The target was tetracenomycin F2 cyclase.

Target sequence: MDRSLIVAKVVPTAEDRVAEIFAESDATELPGLVGVRHRSLYRLHDLYVHLLETEAPAQGAVEEARGHPEFVRVSERLRPYISPYLPTWRSPRDAMAHCFYRYDAPGRQSHRYDALGRQS

Starting nanobody binder, numbered sequentially along the chain: QLQLVESGGGLVQAGGSLRLSCTASGSTEAMGWFRQGPGKEREFVAYILVLIGYTDYADSVKGRFTISRDNAKNTLYLQMNSLKSEDTAVYYCAAKPSGSRNSKTVWGKGTRVTVSS

All structures, and all judgements of whether a mutation strengthened, weakened or maintained binding, were computed rather than measured.

## Design 1

Introducing p.Asn102Leu and p.Thr105Ala into the starting binder made the modelled interface deteriorate. Binder Thr105 had rested against target Thr13, whereas binder Asn102 had no consistent partner. The variant could not be placed reliably on the target. Shortening residue 105 may have removed useful packing, but the two mutations were not separated.

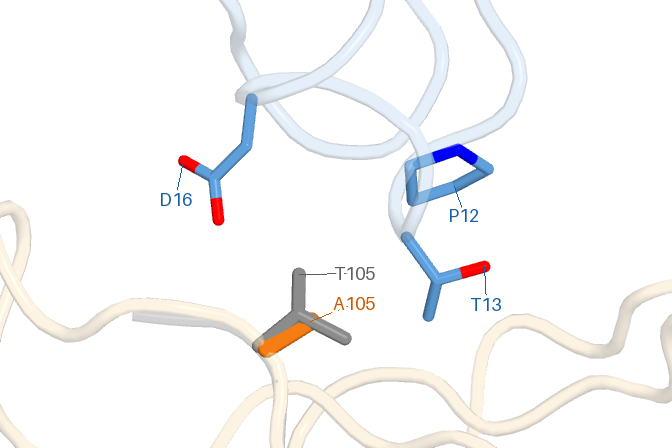
The p.Thr105Ala site, with the old side chain in gray, the new one in orange, and target Pro12, Thr13 and Asp16 in blue. The close-ups each come from a single predicted structure, whose polar contacts are dashed; some don't hold up in repeat predictions, and the text doesn't count them.

## Design 2

With p.Glu29Asp, the prediction was level with the starting binder, which was retained. Binder Glu29 had formed a salt bridge with target Arg43. Aspartate, equally charged but one methylene shorter, made no lasting contact, suggesting that this bridge contributed little.

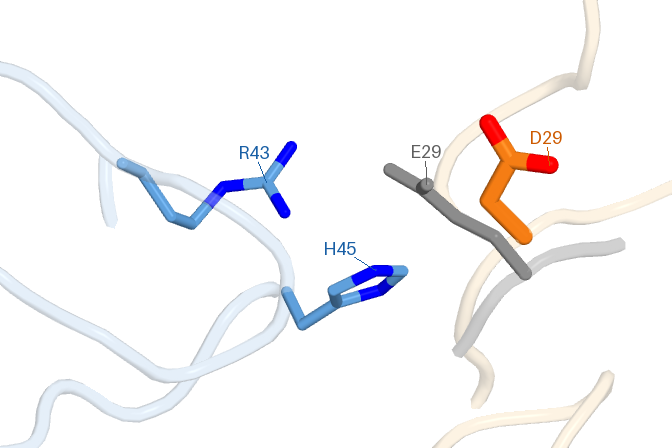
The p.Glu29Asp site with target Arg43 and His45.

## Design 3

The pair p.Tyr47Phe and p.Thr105Lys came out far behind the starting binder in the prediction. Binder Tyr47 had lain against target Val11, Pro12 and Asp46, hydrogen bonding to the last. Phenylalanine lacks the hydroxyl, while lysine put a long, charged chain where threonine had met target Thr13. Either could explain why no dependable binding geometry emerged.

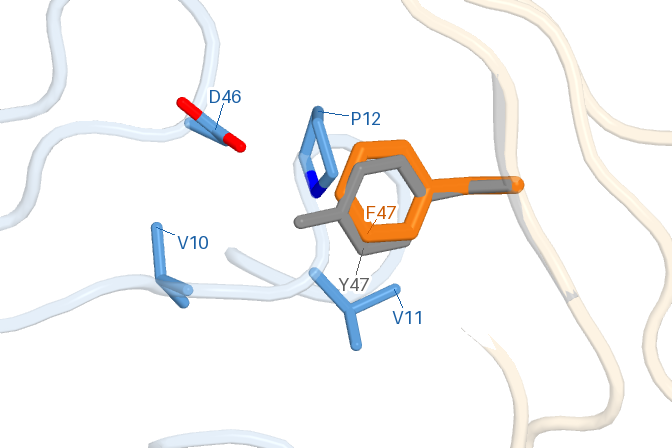
The p.Tyr47Phe site, superimposed on the earlier design's pose, with target Val10, Val11, Pro12 and Asp46.

## Design 4

When p.Ile52Leu was combined with p.Ala95Gly, the modelled interface improved, making this the best design so far. Binder Leu52 settled against target His45, which isoleucine had not steadily engaged, perhaps because leucine branches farther from the backbone. Binder residue 95 only grazed target Thr13 in either form, and binder Tyr54 lost its hydrogen bond to target Lys9. The contacts pointed to Leu52, although this design did not isolate it.

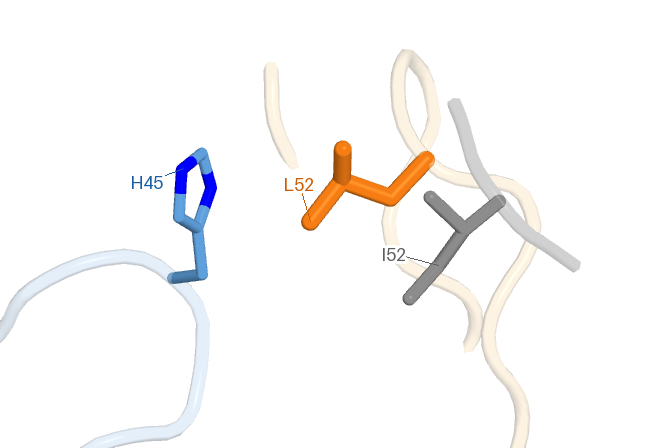
The p.Ile52Leu site with target His45.

## Design 5

After p.Leu49Ser and p.Thr105His were added to design 4, the modelled interface deteriorated sharply, leaving the binder's position uncertain. Binder Leu49 had covered target His45 and Asp46. Binder Thr105 had packed against target Thr13 and hydrogen bonded to its backbone, while its own backbone bonded to target Asp16. Serine offers little nonpolar surface and histidine is bulkier than threonine, so both sites may have suffered.

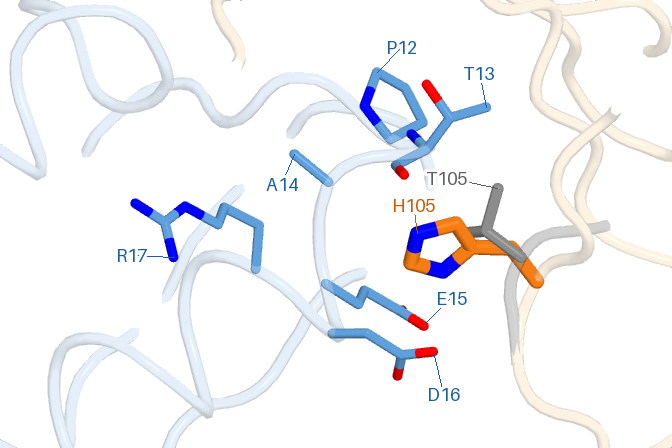
The p.Thr105His site with target residues Pro12 through Arg17.

## Design 6

Together, p.Leu52Ile and p.Thr55Ile came out far behind design 4 in the prediction. Binder residue 52 lost contact with target His45, although the hydrogen bond from binder Tyr54 to target Lys9 returned. Binder residue 55 had no regular partner in either form. The lost packing probably mattered, but an indirect cost from Ile55 could not be excluded.

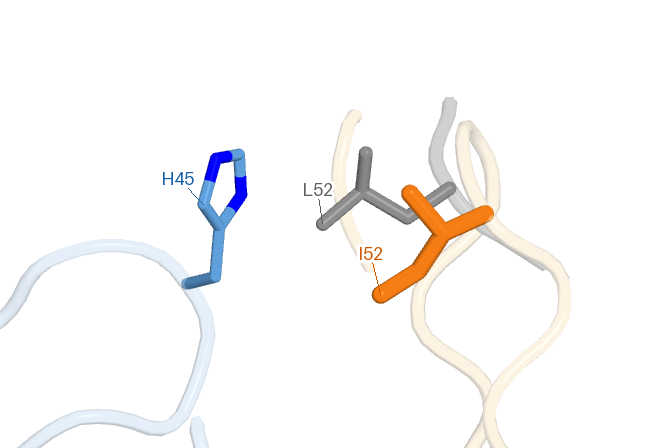
The p.Leu52Ile site with target His45.

## Design 7

With p.Gly32Asn and p.Tyr47Thr, the modelled interface deteriorated greatly, and no trustworthy complex was obtained. Threonine was probably too small to replace the binder's aromatic ring against target Val11, Pro12 and Asp46. Binder Gly32 had just brushed target Thr13, so a side chain there may also have caused crowding.

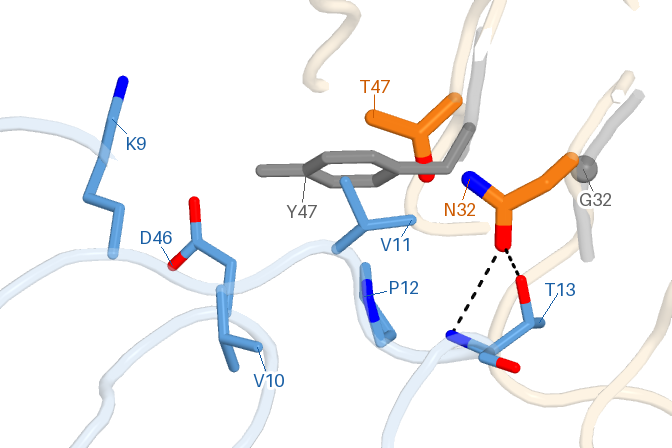
The p.Tyr47Thr and p.Gly32Asn sites with target Lys9 through Thr13 and Asp46.

## Design 8

On its own, p.Tyr47His fell far behind design 4 in the prediction, and the binder found no convincing orientation. This isolated the importance of binder Tyr47. Histidine is also aromatic and polar, but its shorter side chain presumably could not both cover target Val11 and Pro12 and hydrogen bond to target Asp46.

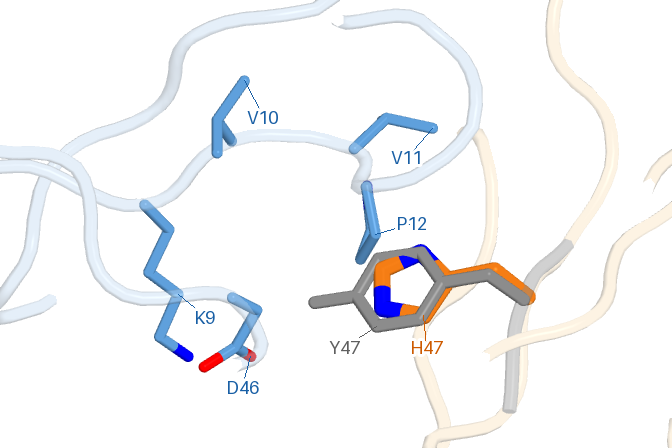
The p.Tyr47His site with target Lys9 through Pro12 and Asp46.

## Design 9

The mutations p.Asp56Lys and p.Lys96Asn caused the modelled interface to deteriorate. Salt bridges from binder Asp56 to target Lys9 and from binder Lys96 to target Glu15 disappeared. The new Lys56 only skimmed target Ser83, and the new Asn96 hydrogen bonded to the backbone of target Pro12. Elsewhere, binder Leu52 and Lys104 left target His45 and Asp16, respectively, and binder Thr105 lost its hydrogen bond to target Thr13. Poorer charge pairing may thus have unsettled the wider interface.

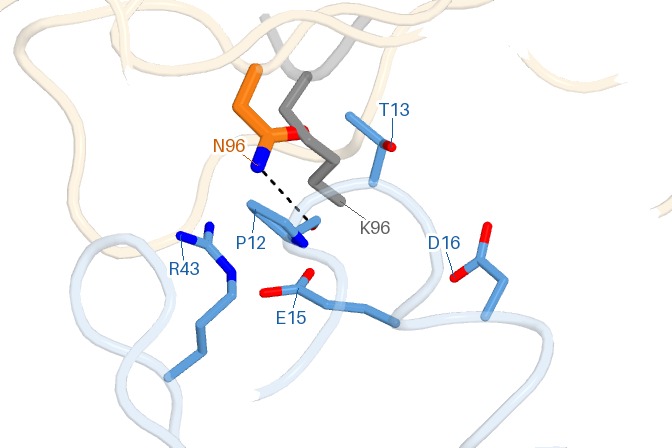
The p.Lys96Asn site with target Pro12, Thr13, Glu15, Asp16 and Arg43.

## Design 10

A variant carrying p.Asp56Tyr and p.Asn102Tyr came out behind design 4 in the prediction. Binder residue 56 exchanged its salt bridge with target Lys9 for marginal contact with target Ser83. Binder residue 102 had no persistent target contact before or after, making the lost bridge the likelier cause.

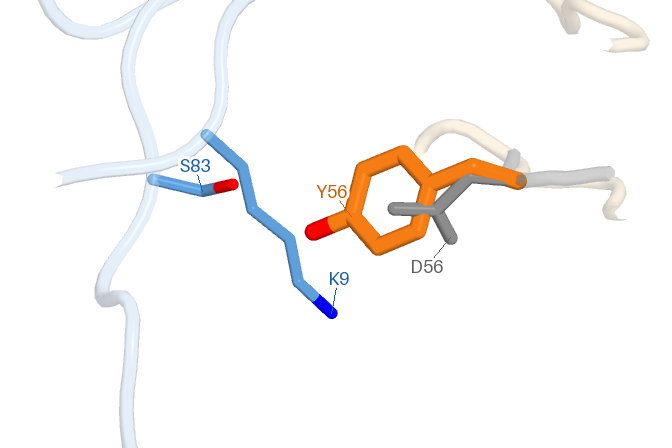
The p.Asp56Tyr site with target Lys9 and Ser83.

## Design 11

When p.Asp56Tyr was made alone, the modelled interface again deteriorated. Here binder Tyr56 lay against target Lys9 and hydrogen bonded to target Ser83. These contacts apparently could not replace the attraction between a carboxylate and the positively charged lysine.

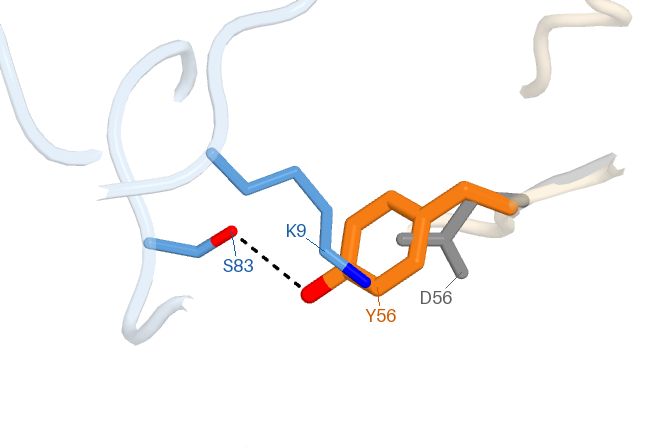
The p.Asp56Tyr mutation beside target Lys9 and Ser83.

## Design 12

Combining p.Leu51Ile with p.Gly95Ala left the prediction essentially unchanged, and design 4 remained the best design so far. Neither isomer at binder position 51 steadily engaged the target, and alanine at binder position 95, like glycine, scarcely reached target Thr13. Both positions seemed to tolerate conservative change.

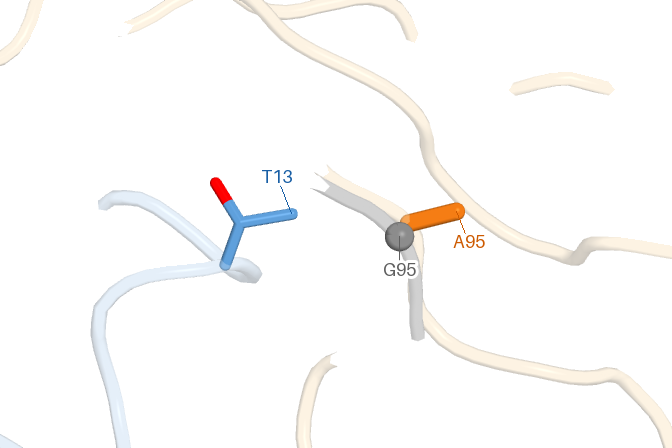
The p.Gly95Ala site with target Thr13.

## Design 13

The pair p.Ser98Ala and p.Thr105Ile came out ahead in the prediction and was carried forward. Binder Ile105 gave up threonine's hydrogen bond to target Thr13 but packed across target Thr13, Glu15 and Asp16, keeping its backbone bond to Asp16. Binder Lys96 ceased packing against target Pro12 and Thr13, and binder residue 98 still lacked a steady partner. Broader packing by isoleucine plausibly outweighed the losses, although Ala98 may have contributed indirectly.

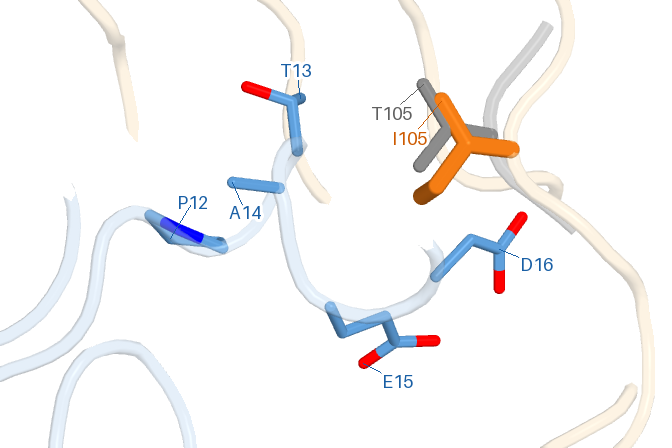
The p.Thr105Ile site with target residues Pro12 through Asp16.

## Design 14

Applied alone to design 13, p.Gly95Ala left the modelled interface about as favorable and was not kept. Contact with target Thr13 stayed marginal. This supported the inference that binder Leu52, rather than Gly95, had produced the gain in design 4.

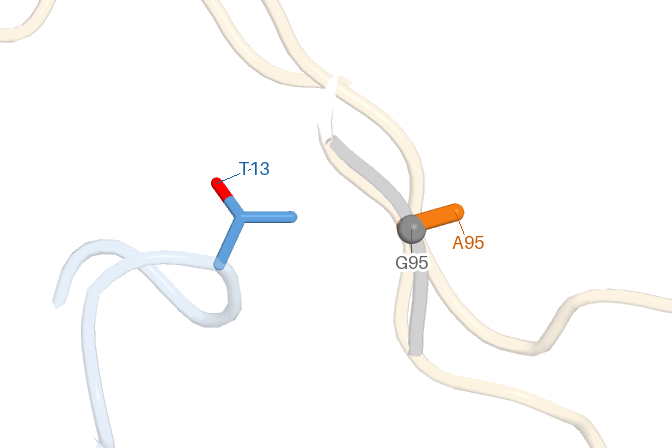
The p.Gly95Ala mutation beside target Thr13.

## Design 15

With p.Leu52Val and p.Lys104Glu, the binder came out far behind design 13 in the prediction and could not be positioned with confidence. Valine may have been too short to reach target His45 as leucine had. Binder Lys104 had rested on target Asp16, where glutamate would be expected to meet repulsion. Their individual costs remained unresolved.

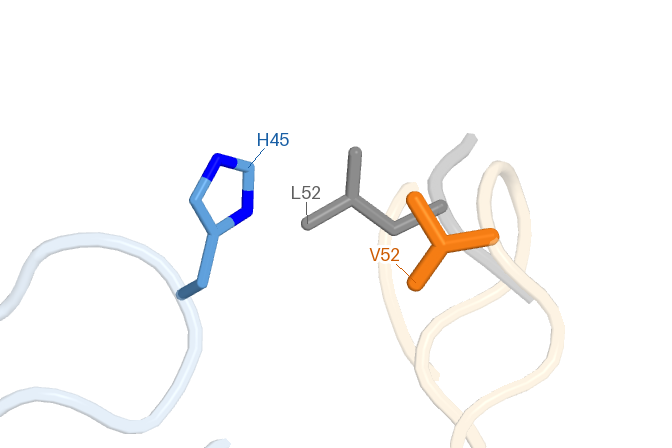
The p.Leu52Val site with target His45.

## Design 16

Following p.Tyr54Thr, the modelled interface improved, and this variant replaced design 13 as the best design so far. Binder Tyr54 had by then no stable target contact, and threonine only grazed target Asp46. The contacts did not explain the gain.

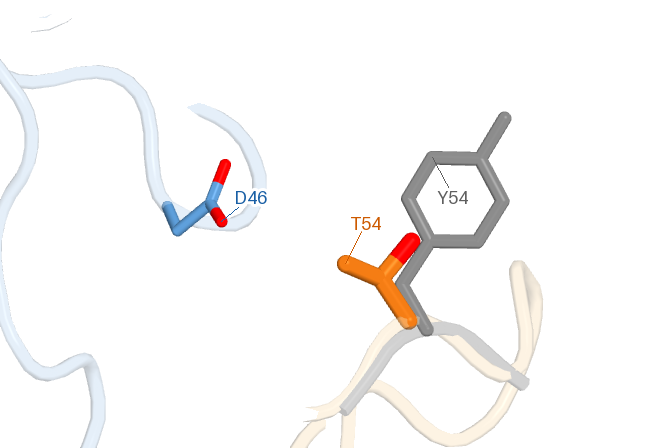
The p.Tyr54Thr site with target Asp46.

## Design 17

Adding p.Ala30Leu and p.Ser103Tyr put the binder behind design 16 in the prediction. Binder residue 30 extended its packing from target Pro12 to include Thr13, but binder Leu49 lost contact with that proline. Binder residue 103 hardly met target Glu15 in either form. The larger Leu30 may have disturbed neighboring packing, though it was not tested alone.

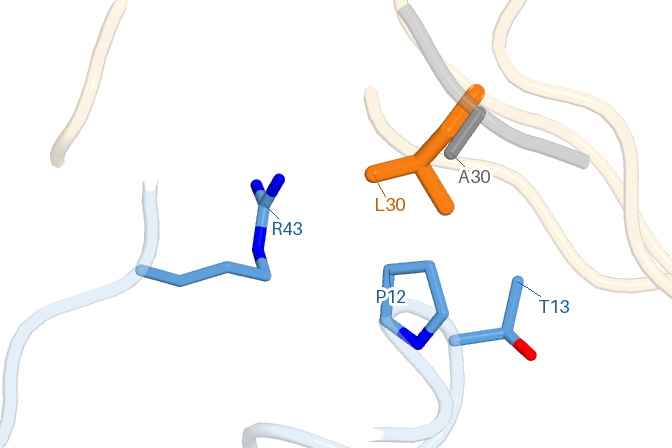
The p.Ala30Leu site with target Pro12, Thr13 and Arg43.

## The resulting binder

Design 16 was the best overall, carrying p.Ile52Leu, p.Tyr54Thr, p.Ala95Gly, p.Ser98Ala and p.Thr105Ile. It came out far ahead of the starting binder in the prediction, with an interface modelled at moderate confidence.

Final sequence: QLQLVESGGGLVQAGGSLRLSCTASGSTEAMGWFRQGPGKEREFVAYILVLLGTTDYADSVKGRFTISRDNAKNTLYLQMNSLKSEDTAVYYCAGKPAGSRNSKIVWGKGTRVTVSS

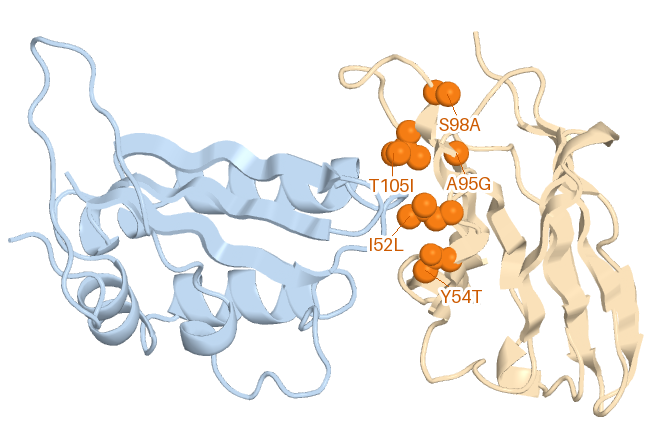
The final complex, with the target in pale blue, the binder in pale orange, and side chains differing from the start as orange spheres.

The predictions favored a binder that packed closely along target Val11 to Asp16 and over the loop containing target His45 and Asp46. The clearest preferences, each isolated by a single mutation, were for binder Tyr47, which combined an aromatic surface with a hydrogen bond to target Asp46, and binder Asp56, which set a negative charge opposite target Lys9. Threonine was also preferred to tyrosine at binder position 54, for unclear reasons.

Less direct evidence from paired mutations favored aliphatic side chains at three binder positions: leucine at 49 and 52, against target His45, and isoleucine at 105, across target Thr13, Glu15 and Asp16. It also supported keeping binder Lys96 and Lys104 near the acidic target Glu15 and Asp16, and small residues at binder positions 30 and 32. The changes to avoid in the binder, as far as the predictions showed, were replacing Tyr47 or Asp56 and, more tentatively, shortening the contacting leucines, removing the lysines' positive charge, or adding bulk at positions 30 and 32.